# Designing a minibinder against a DUF4926 domain-containing protein

The target was a DUF4926 domain-containing protein from Coriobacteriia.

Target sequence: MKPKLFSVVRLKDGIVGTVVDIWKGGEAYEFEPDDHSDLDDGAPLTYAISPKDIAEIIWSADRMAD

Starting binder: SKKKEVKKLLKNLKEIVKKYLPDEPDLNDIVDGLVDDDDIDYPELLKKFNELALKVEERLKENEGDPKKRAILKKVMRIIAKLAWLVIEILAQ

Predicted structure:
């Protein structure tokens, strides 16, 4: 599954967050997990994920392809 | 609360666009119209995030040679995405 840059996605392990970078034409993504508003324990970390780790695209800006 | 976080992030979004992107009238018009007070229309807000995000994506494509402006535009996109998820969570309650 290949989300657009800055899409909100749910991973197969249930974590929700934002794609903040795309590497090697979509072979990997930099992922920023959502901050938990009620239980904020620290600074947000980003980490690499693969397209196979993504279960669902929750939100993307709608854009017509040209 | 999620609603408090929405208000906080909306104010932050407005401030960043006004301060660092003053020469982007499309973006400023949209953020000026965002209600960040007492009576937020959350479905309408999500529509506005989609509109704003599309325009920021266009500006990112147009500014491939300007890393300072790209960093600002990317920060705006991260804030929009965080807001969109919060609104989706609120609407799901």
């Amino acid at each position: 599954m290949k989300p657009k840059l800055f899409s909100v996605v749910r991973l197969k392990d249930g974590i929700v967050g934002t794609v903040v970078d795309i590497w090697k034409g979509g072979e990997a993504y930099e992922f920023e997990p959502d901050d938990h508003s009620d239980l904020d324990d620290g600074a947000p970390l980003t980490y690499a994920i693969s397209p196979k780790d993504i279960a669902e695209i929750i939100w993307s800006a709608d854009r017509m392809a040209d | 609360s999620k609603k408090k976080e929405v208000k906080k992030l909306l104010k932050n979004l407005k401030e960043i666009v006004k301060k660092y992107l003053p020469d982007e009238p499309d973006l400023n018009d949209i953020v000026d119209g965002l209600v960040d007070d007492d009576d937020i229309d959350y479905p309408e807000l999500l529509k506005k995030f989609n509109e704003l995000a599309l325009k920021v994506e266009e500006r990112l494509k147009e500014n491939e040679g300007d890393p300072k402006k790209r960093a600002i535009l990317k920060k705006v996109m991260r804030i929009i995405a965080k807001l969109a998820w919060l609104v989706i969570e609120i609407l799901a309650q």

None of these binders was made or assayed, so every structure and binding outcome is a prediction.

## Lys47Arg + Lys74Arg

Against the starting sequence, Lys47Arg + Lys74Arg was predicted to give a better binder. On binder helix 4, Arg74 kept the lysine's contact with target Phe6 and added a hydrogen bond to the backbone of target Val20. Arg47, on helix 3, only grazed target Asp66, so the new hydrogen bond seemed the likelier cause. This design became the template, the best so far and the basis for further substitutions.

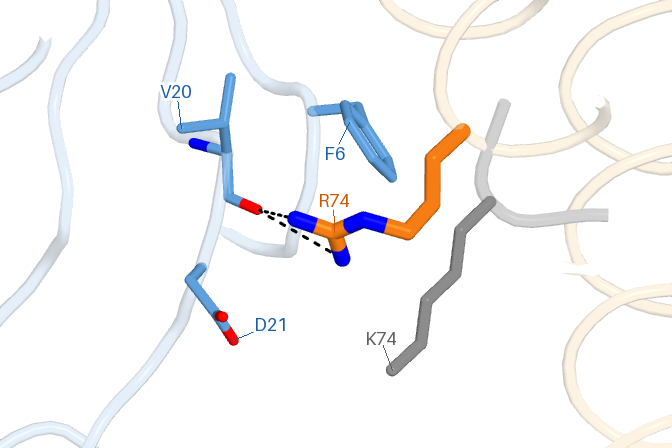
Lys74Arg near target Phe6, Val20 and Asp21, with the old side chain gray, the new one orange and target residues blue. Dashes in these pictures mark polar contacts in a single prediction; the text follows the consensus of the predictions, so the two can differ.

## Leu46Met + Asn50Asp + Ile79Phe

This combination appeared to impair binding severely in the model. Asp50 traded the asparagine's contact with target Ala61 for a hydrogen bond to target Trp59. Phe79 reached target Leu39, while Met46, like the leucine, only brushed Trp59. Elsewhere, binder Leu54 lost Ala61, and binder Glu57 lost its salt bridge to target Lys4.

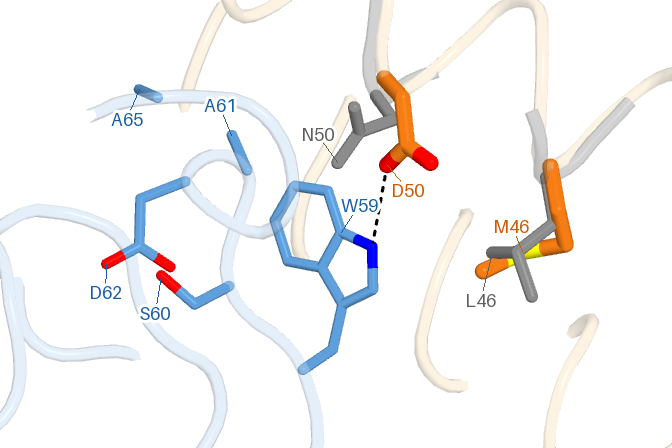
Asn50Asp and Leu46Met near target Trp59, Ala61 and Asp62.

## Leu45Met + Asn50Asp

With Leu45Met + Asn50Asp, the complex was expected to form far less readily. Neither side chain at binder position 45 held a contact with the target. Asp50 again switched from target Ala61 to Trp59, and the salt bridge between binder Glu57 and target Lys4 again disappeared, which cast suspicion on the aspartate.

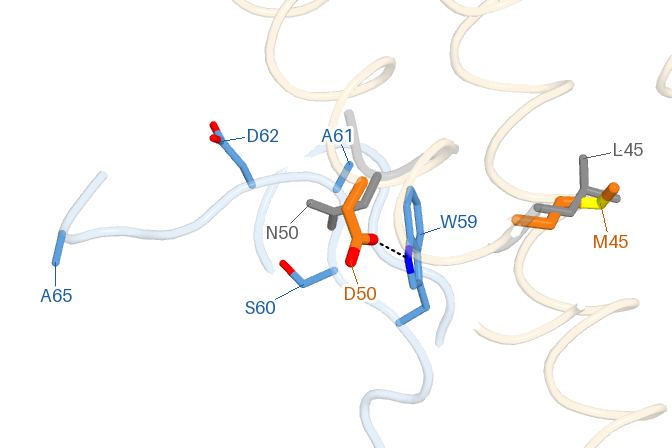
Asn50Asp and Leu45Met, with target Trp59, Ala61 and Asp62.

## Leu54Glu + Ile79Ala + Ala84Leu

In simulations, this variant bound much less favorably than the template, and it could not be placed reliably on the target. In the template, binder Leu54 lay against target Ala61 and Asp62, Ala84 against target Trp59, and Ile79 made no lasting contact. A carboxylate beside Asp62 or extra bulk against Trp59 could each have been responsible.

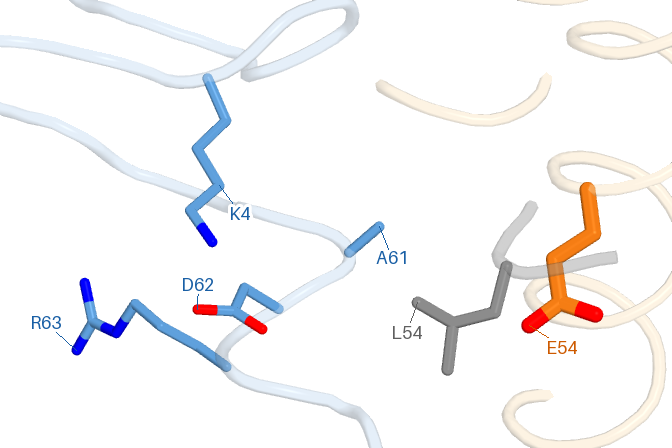
Leu54Glu near target Ala61, Asp62 and Arg63.

## Asp32Ser + Asn50Asp

The predicted advantage went to the template over Asp32Ser + Asn50Asp, by a wide margin. Binder position 32, on helix 2, stayed out of contact. Asp50 once more bonded to target Trp59, and both it and binder Leu54 lost target Ala61. Asn50Asp was never tried alone, but its recurring pattern suggested that negative charge was unwelcome near target Asp62.

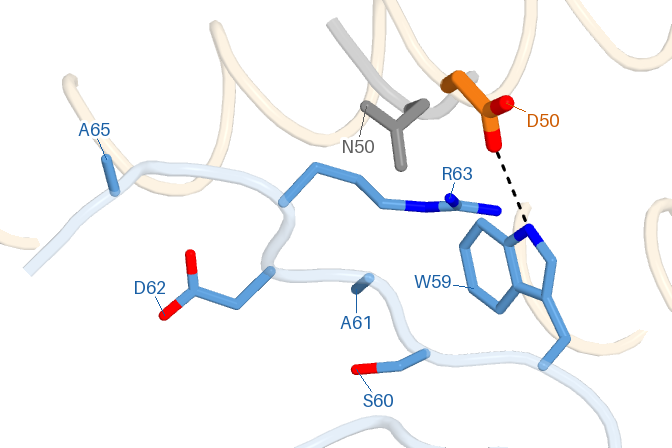
Asn50Asp near target Trp59, Ala61 and Asp62.

## Leu46Lys + Glu57Asp + Arg74Tyr + Glu89Asp

This design was expected to come out far behind the template. Asp57 kept the charge but lost the salt bridge to target Lys4, probably for lack of reach. Tyr74 rested against target Phe6 and Val20 without the arginine's backbone hydrogen bond. Lys46 and Asp89 gave up faint contacts with target Trp59 and His36, respectively.

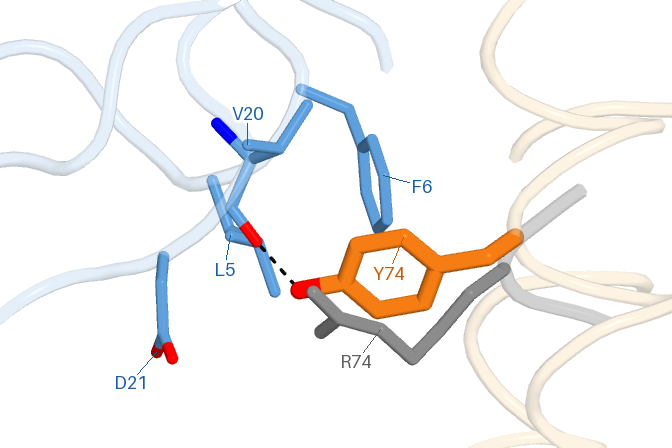
Arg74Tyr near target Phe6 and Val20.

## Leu46Met + Arg78Met

Relative to the template, Leu46Met + Arg78Met was predicted to give a poorer binder. On helix 4, Arg78 had touched target Phe6, Val20 and Pro44 and paired with Glu32. Met78 lay against Phe6, Thr18, Val20 and Glu32 but could form no salt bridge, a possible cost beside an acid. Met46 still only skimmed target Trp59.

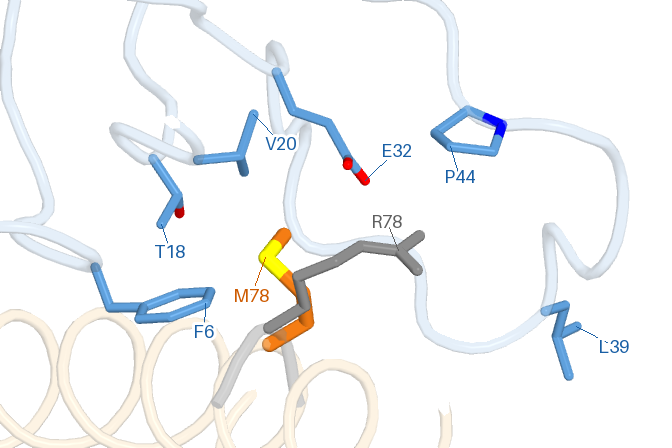
Arg78Met among target Phe6, Thr18, Val20, Glu32 and Pro44.

## Asn12Leu + Arg78Val + Ile80Val

These substitutions appeared to have little effect on predicted binding, and the template was retained. Val78 kept only target Phe6, Val80 still met target Trp59, and position 12 remained out of contact. Binder Leu60 and Trp85 gained contacts with target Phe6 and His36, respectively, perhaps in compensation. Arg78's salt bridge thus seemed dispensable, and its loss alone did not explain the methionine result.

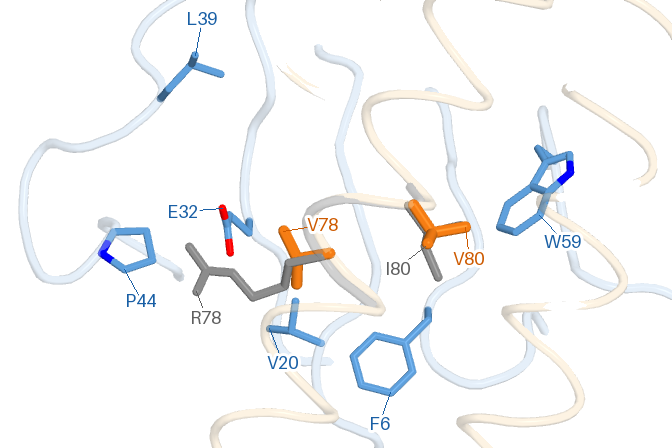
Arg78Val and Ile80Val, with target Phe6, Glu32 and Trp59.

## Arg47Ser + Ile88Phe

With Arg47Ser + Ile88Phe, the complex was expected to form less readily. Phe88 touched target Ile58 and Trp59 just as the isoleucine had, while Ser47 lost the glancing contact with target Asp66. The bridge from binder Glu57 to target Lys4 also broke. The larger ring may have shifted the binder, although the contacts did not establish that.

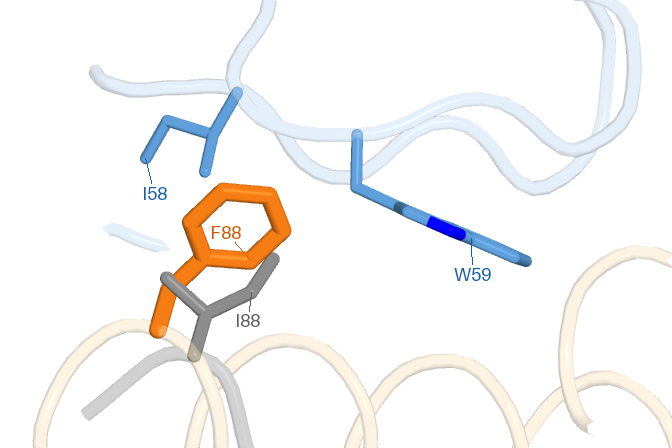
Ile88Phe beside target Ile58 and Trp59.

## Glu57Val + Lys82Asn

In simulations, the Glu57Val + Lys82Asn variant bound far less favorably than the template. Val57 lost the salt bridge to target Lys4. On helix 4, Lys82 had paired with target Asp34 and leaned on Leu39, whereas the shorter, neutral Asn82 merely touched Asp34. Removing charge pairs on both helices probably accounted for the drop.

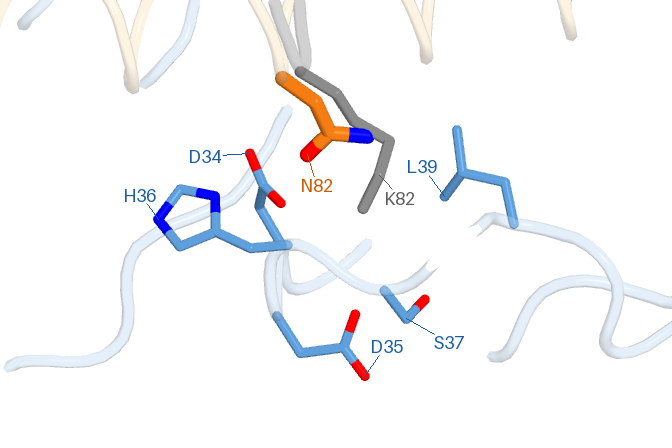
Lys82Asn near target Asp34 and Leu39.

## Glu57Asn + Arg74Met + Lys75Leu + Ile80Phe

The predicted comparison strongly favored the template over this design, which yielded no trustworthy binding geometry. The substitutions removed the carboxylate that paired with target Lys4 and the guanidinium available to the backbone of target Val20. They also enlarged a side chain facing target Trp59 and replaced Lys75, which had grazed target Leu39. Their separate effects could not be resolved.

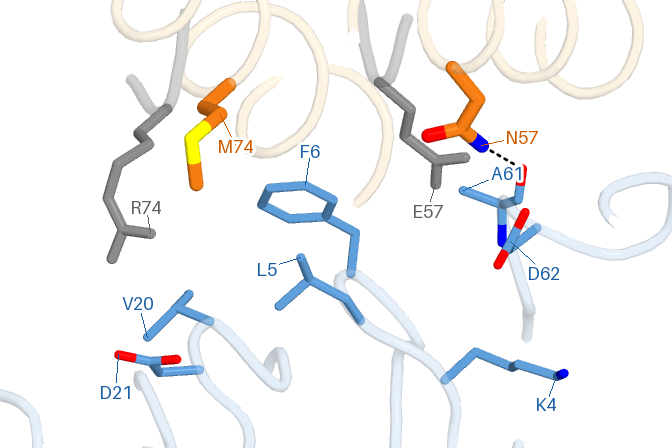
Arg74Met and Glu57Asn, with target Lys4, Phe6 and Val20.

## Asn12Glu + Val35Pro + Leu54Ile + Glu64Ala

This design was expected to fall behind the template. Of these binder positions, only 54 touched the target. Leucine had covered target Ala61 and Asp62, but the β-branched isoleucine scarcely reached Ala61, suggesting that shape mattered as well as hydrophobicity. Pro35, in a binder loop, might also have acted through the fold.

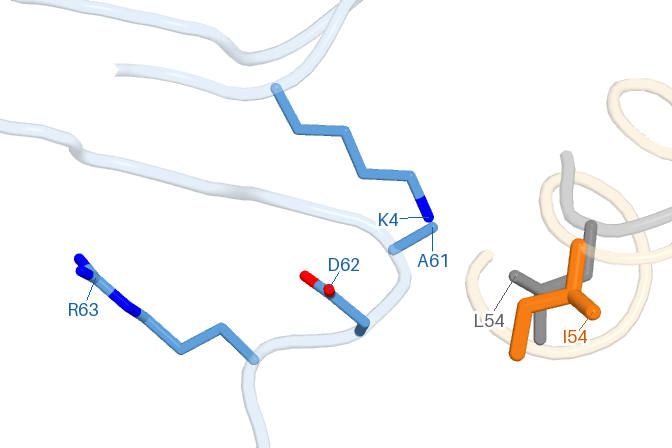
Leu54Ile near target Ala61 and Asp62.

## Glu5Met + Leu46Met + Val56Thr

Against the template, Glu5Met + Leu46Met + Val56Thr was predicted to give a better binder. On helix 1, Glu5 had only brushed target His36, whereas Met5 settled along His36, Ser37 and Asp38. A neutral, flexible side chain plausibly suited this acidic loop better. Met46 now made firm contact with target Trp59, though it had also appeared in poorer designs, and position 56 stayed out of contact. This became the template.

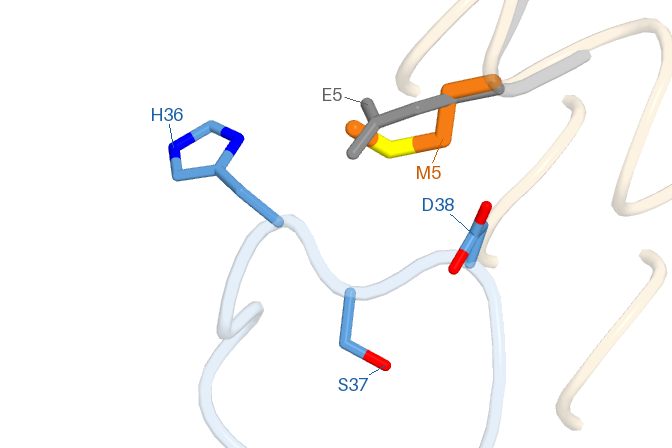
Glu5Met beside target His36, Ser37 and Asp38.

## Asp32Ser + Asp39Gly + Glu51Gln + Lys82Arg

This combination appeared to improve binding in the model. Lys82 had paired with target Glu32 in the current template. Arg82 formed salt bridges with target Glu32, Asp34 and Asp35, hydrogen-bonded to the backbone and side chain of Ser37, and lay against Leu39. Its guanidinium, able to bond in several directions, was the likeliest source of the gain.

Binder Ser32 and Gly39 made no lasting contact, and Gln51 only grazed target Asp66, but shedding negative charge may also have helped against this acidic target. The design became the new template.

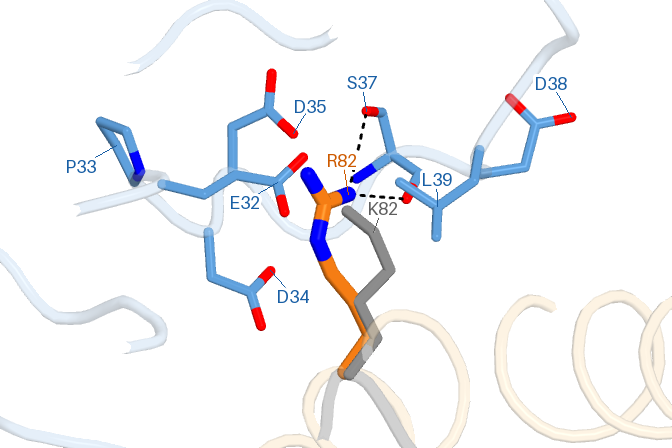
Lys82Arg among target Glu32, Asp34, Asp35, Ser37 and Leu39.

## Glu57Phe + Lys75Arg + Glu89Lys

With these substitutions, the complex was expected to form much less readily. Phe57 exchanged the salt bridge to target Lys4 for contacts with Leu5 and Phe6. Arg75 lost the lysine's bridge to target Asp41 and only skimmed Asp40, while Lys89 lost the glutamate's hydrogen bond to target His36. Added positive charge apparently could not replace well-placed polar contacts.

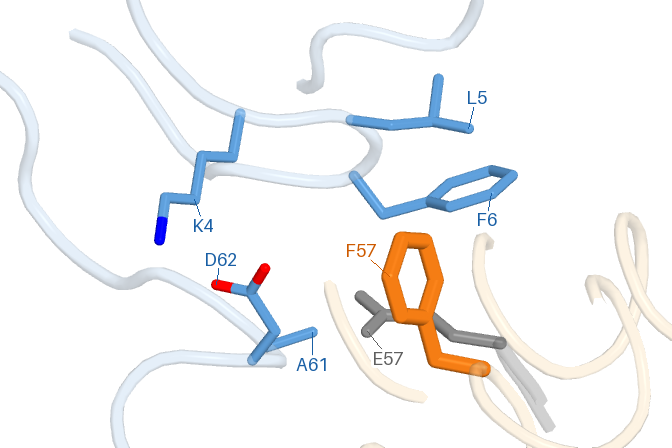
Glu57Phe near target Lys4, Leu5 and Phe6.

## Arg78Leu + Arg82Glu + Trp85Val

In simulations, this variant bound far less favorably than the template. Glu82 retained hydrogen bonds to the target backbone but replaced the arginine's salt bridges with a like charge beside target Asp34. Trp85 had spanned target Val8, Val16, Asp34, His36 and Ile58, of which Val85 reached only Val8. Leu78 touched target Thr18 and Glu32 without a salt bridge. Repulsion and lost hydrophobic burial probably both contributed.

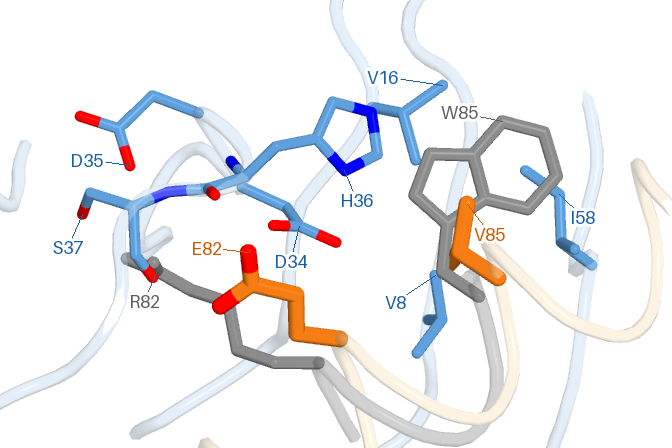
Arg82Glu and Trp85Val, with target Val8, Val16, Asp34, His36 and Ile58.

## The final design and what the target wants

The best design carried Glu5Met + Asp32Ser + Asp39Gly + Leu46Met + Lys47Arg + Glu51Gln + Val56Thr + Lys74Arg + Lys82Arg. It was predicted to bind far better than the start, with a confidently modelled interface.

Final binder: SKKKMVKKLLKNLKEIVKKYLPDEPDLNDIVSGLVDDDGIDYPELMRKFNQLALKTEERLKENEGDPKKRAILRKVMRIIARLAWLVIEILAQ

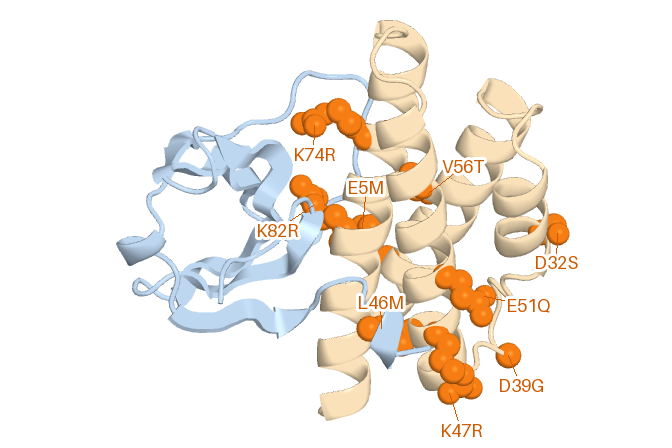
The final complex, with the target pale blue, the binder pale orange and side chains that differ from the start as orange spheres.

Since substitutions always came in groups, preferences at single positions remained inferences. The predictions favored a hydrophobic core on binder helix 4, with Trp85 spread over target Val8, Val16 and Ile58, Ala81 against Thr18, and Met77 against Phe6. Binder Met46, Ile80, Ala84 and Ile88 surrounded target Trp59. Valine was tolerated at 80, but larger residues at 80, 84 or 88 appeared only in poorer designs.

Around that core, the predictions favored binder Arg82 in the target's acidic cluster of Glu32, Asp34 and Asp35, Arg74 at the Val20 backbone, and neutral Met5 along Ser37 and Asp38. Binder Lys75 and Glu89 had partners in target Asp41 and His36, while position 78 could accept valine in place of arginine. On helix 3, the preferred residues were Asn50 and Leu54 against target Ala61 and Asp62, and a full-length Glu57 reaching target Lys4. The main things to avoid, as predicted, were acids at binder positions 50, 54 and 82, replacement of Glu57, and a small side chain at 85.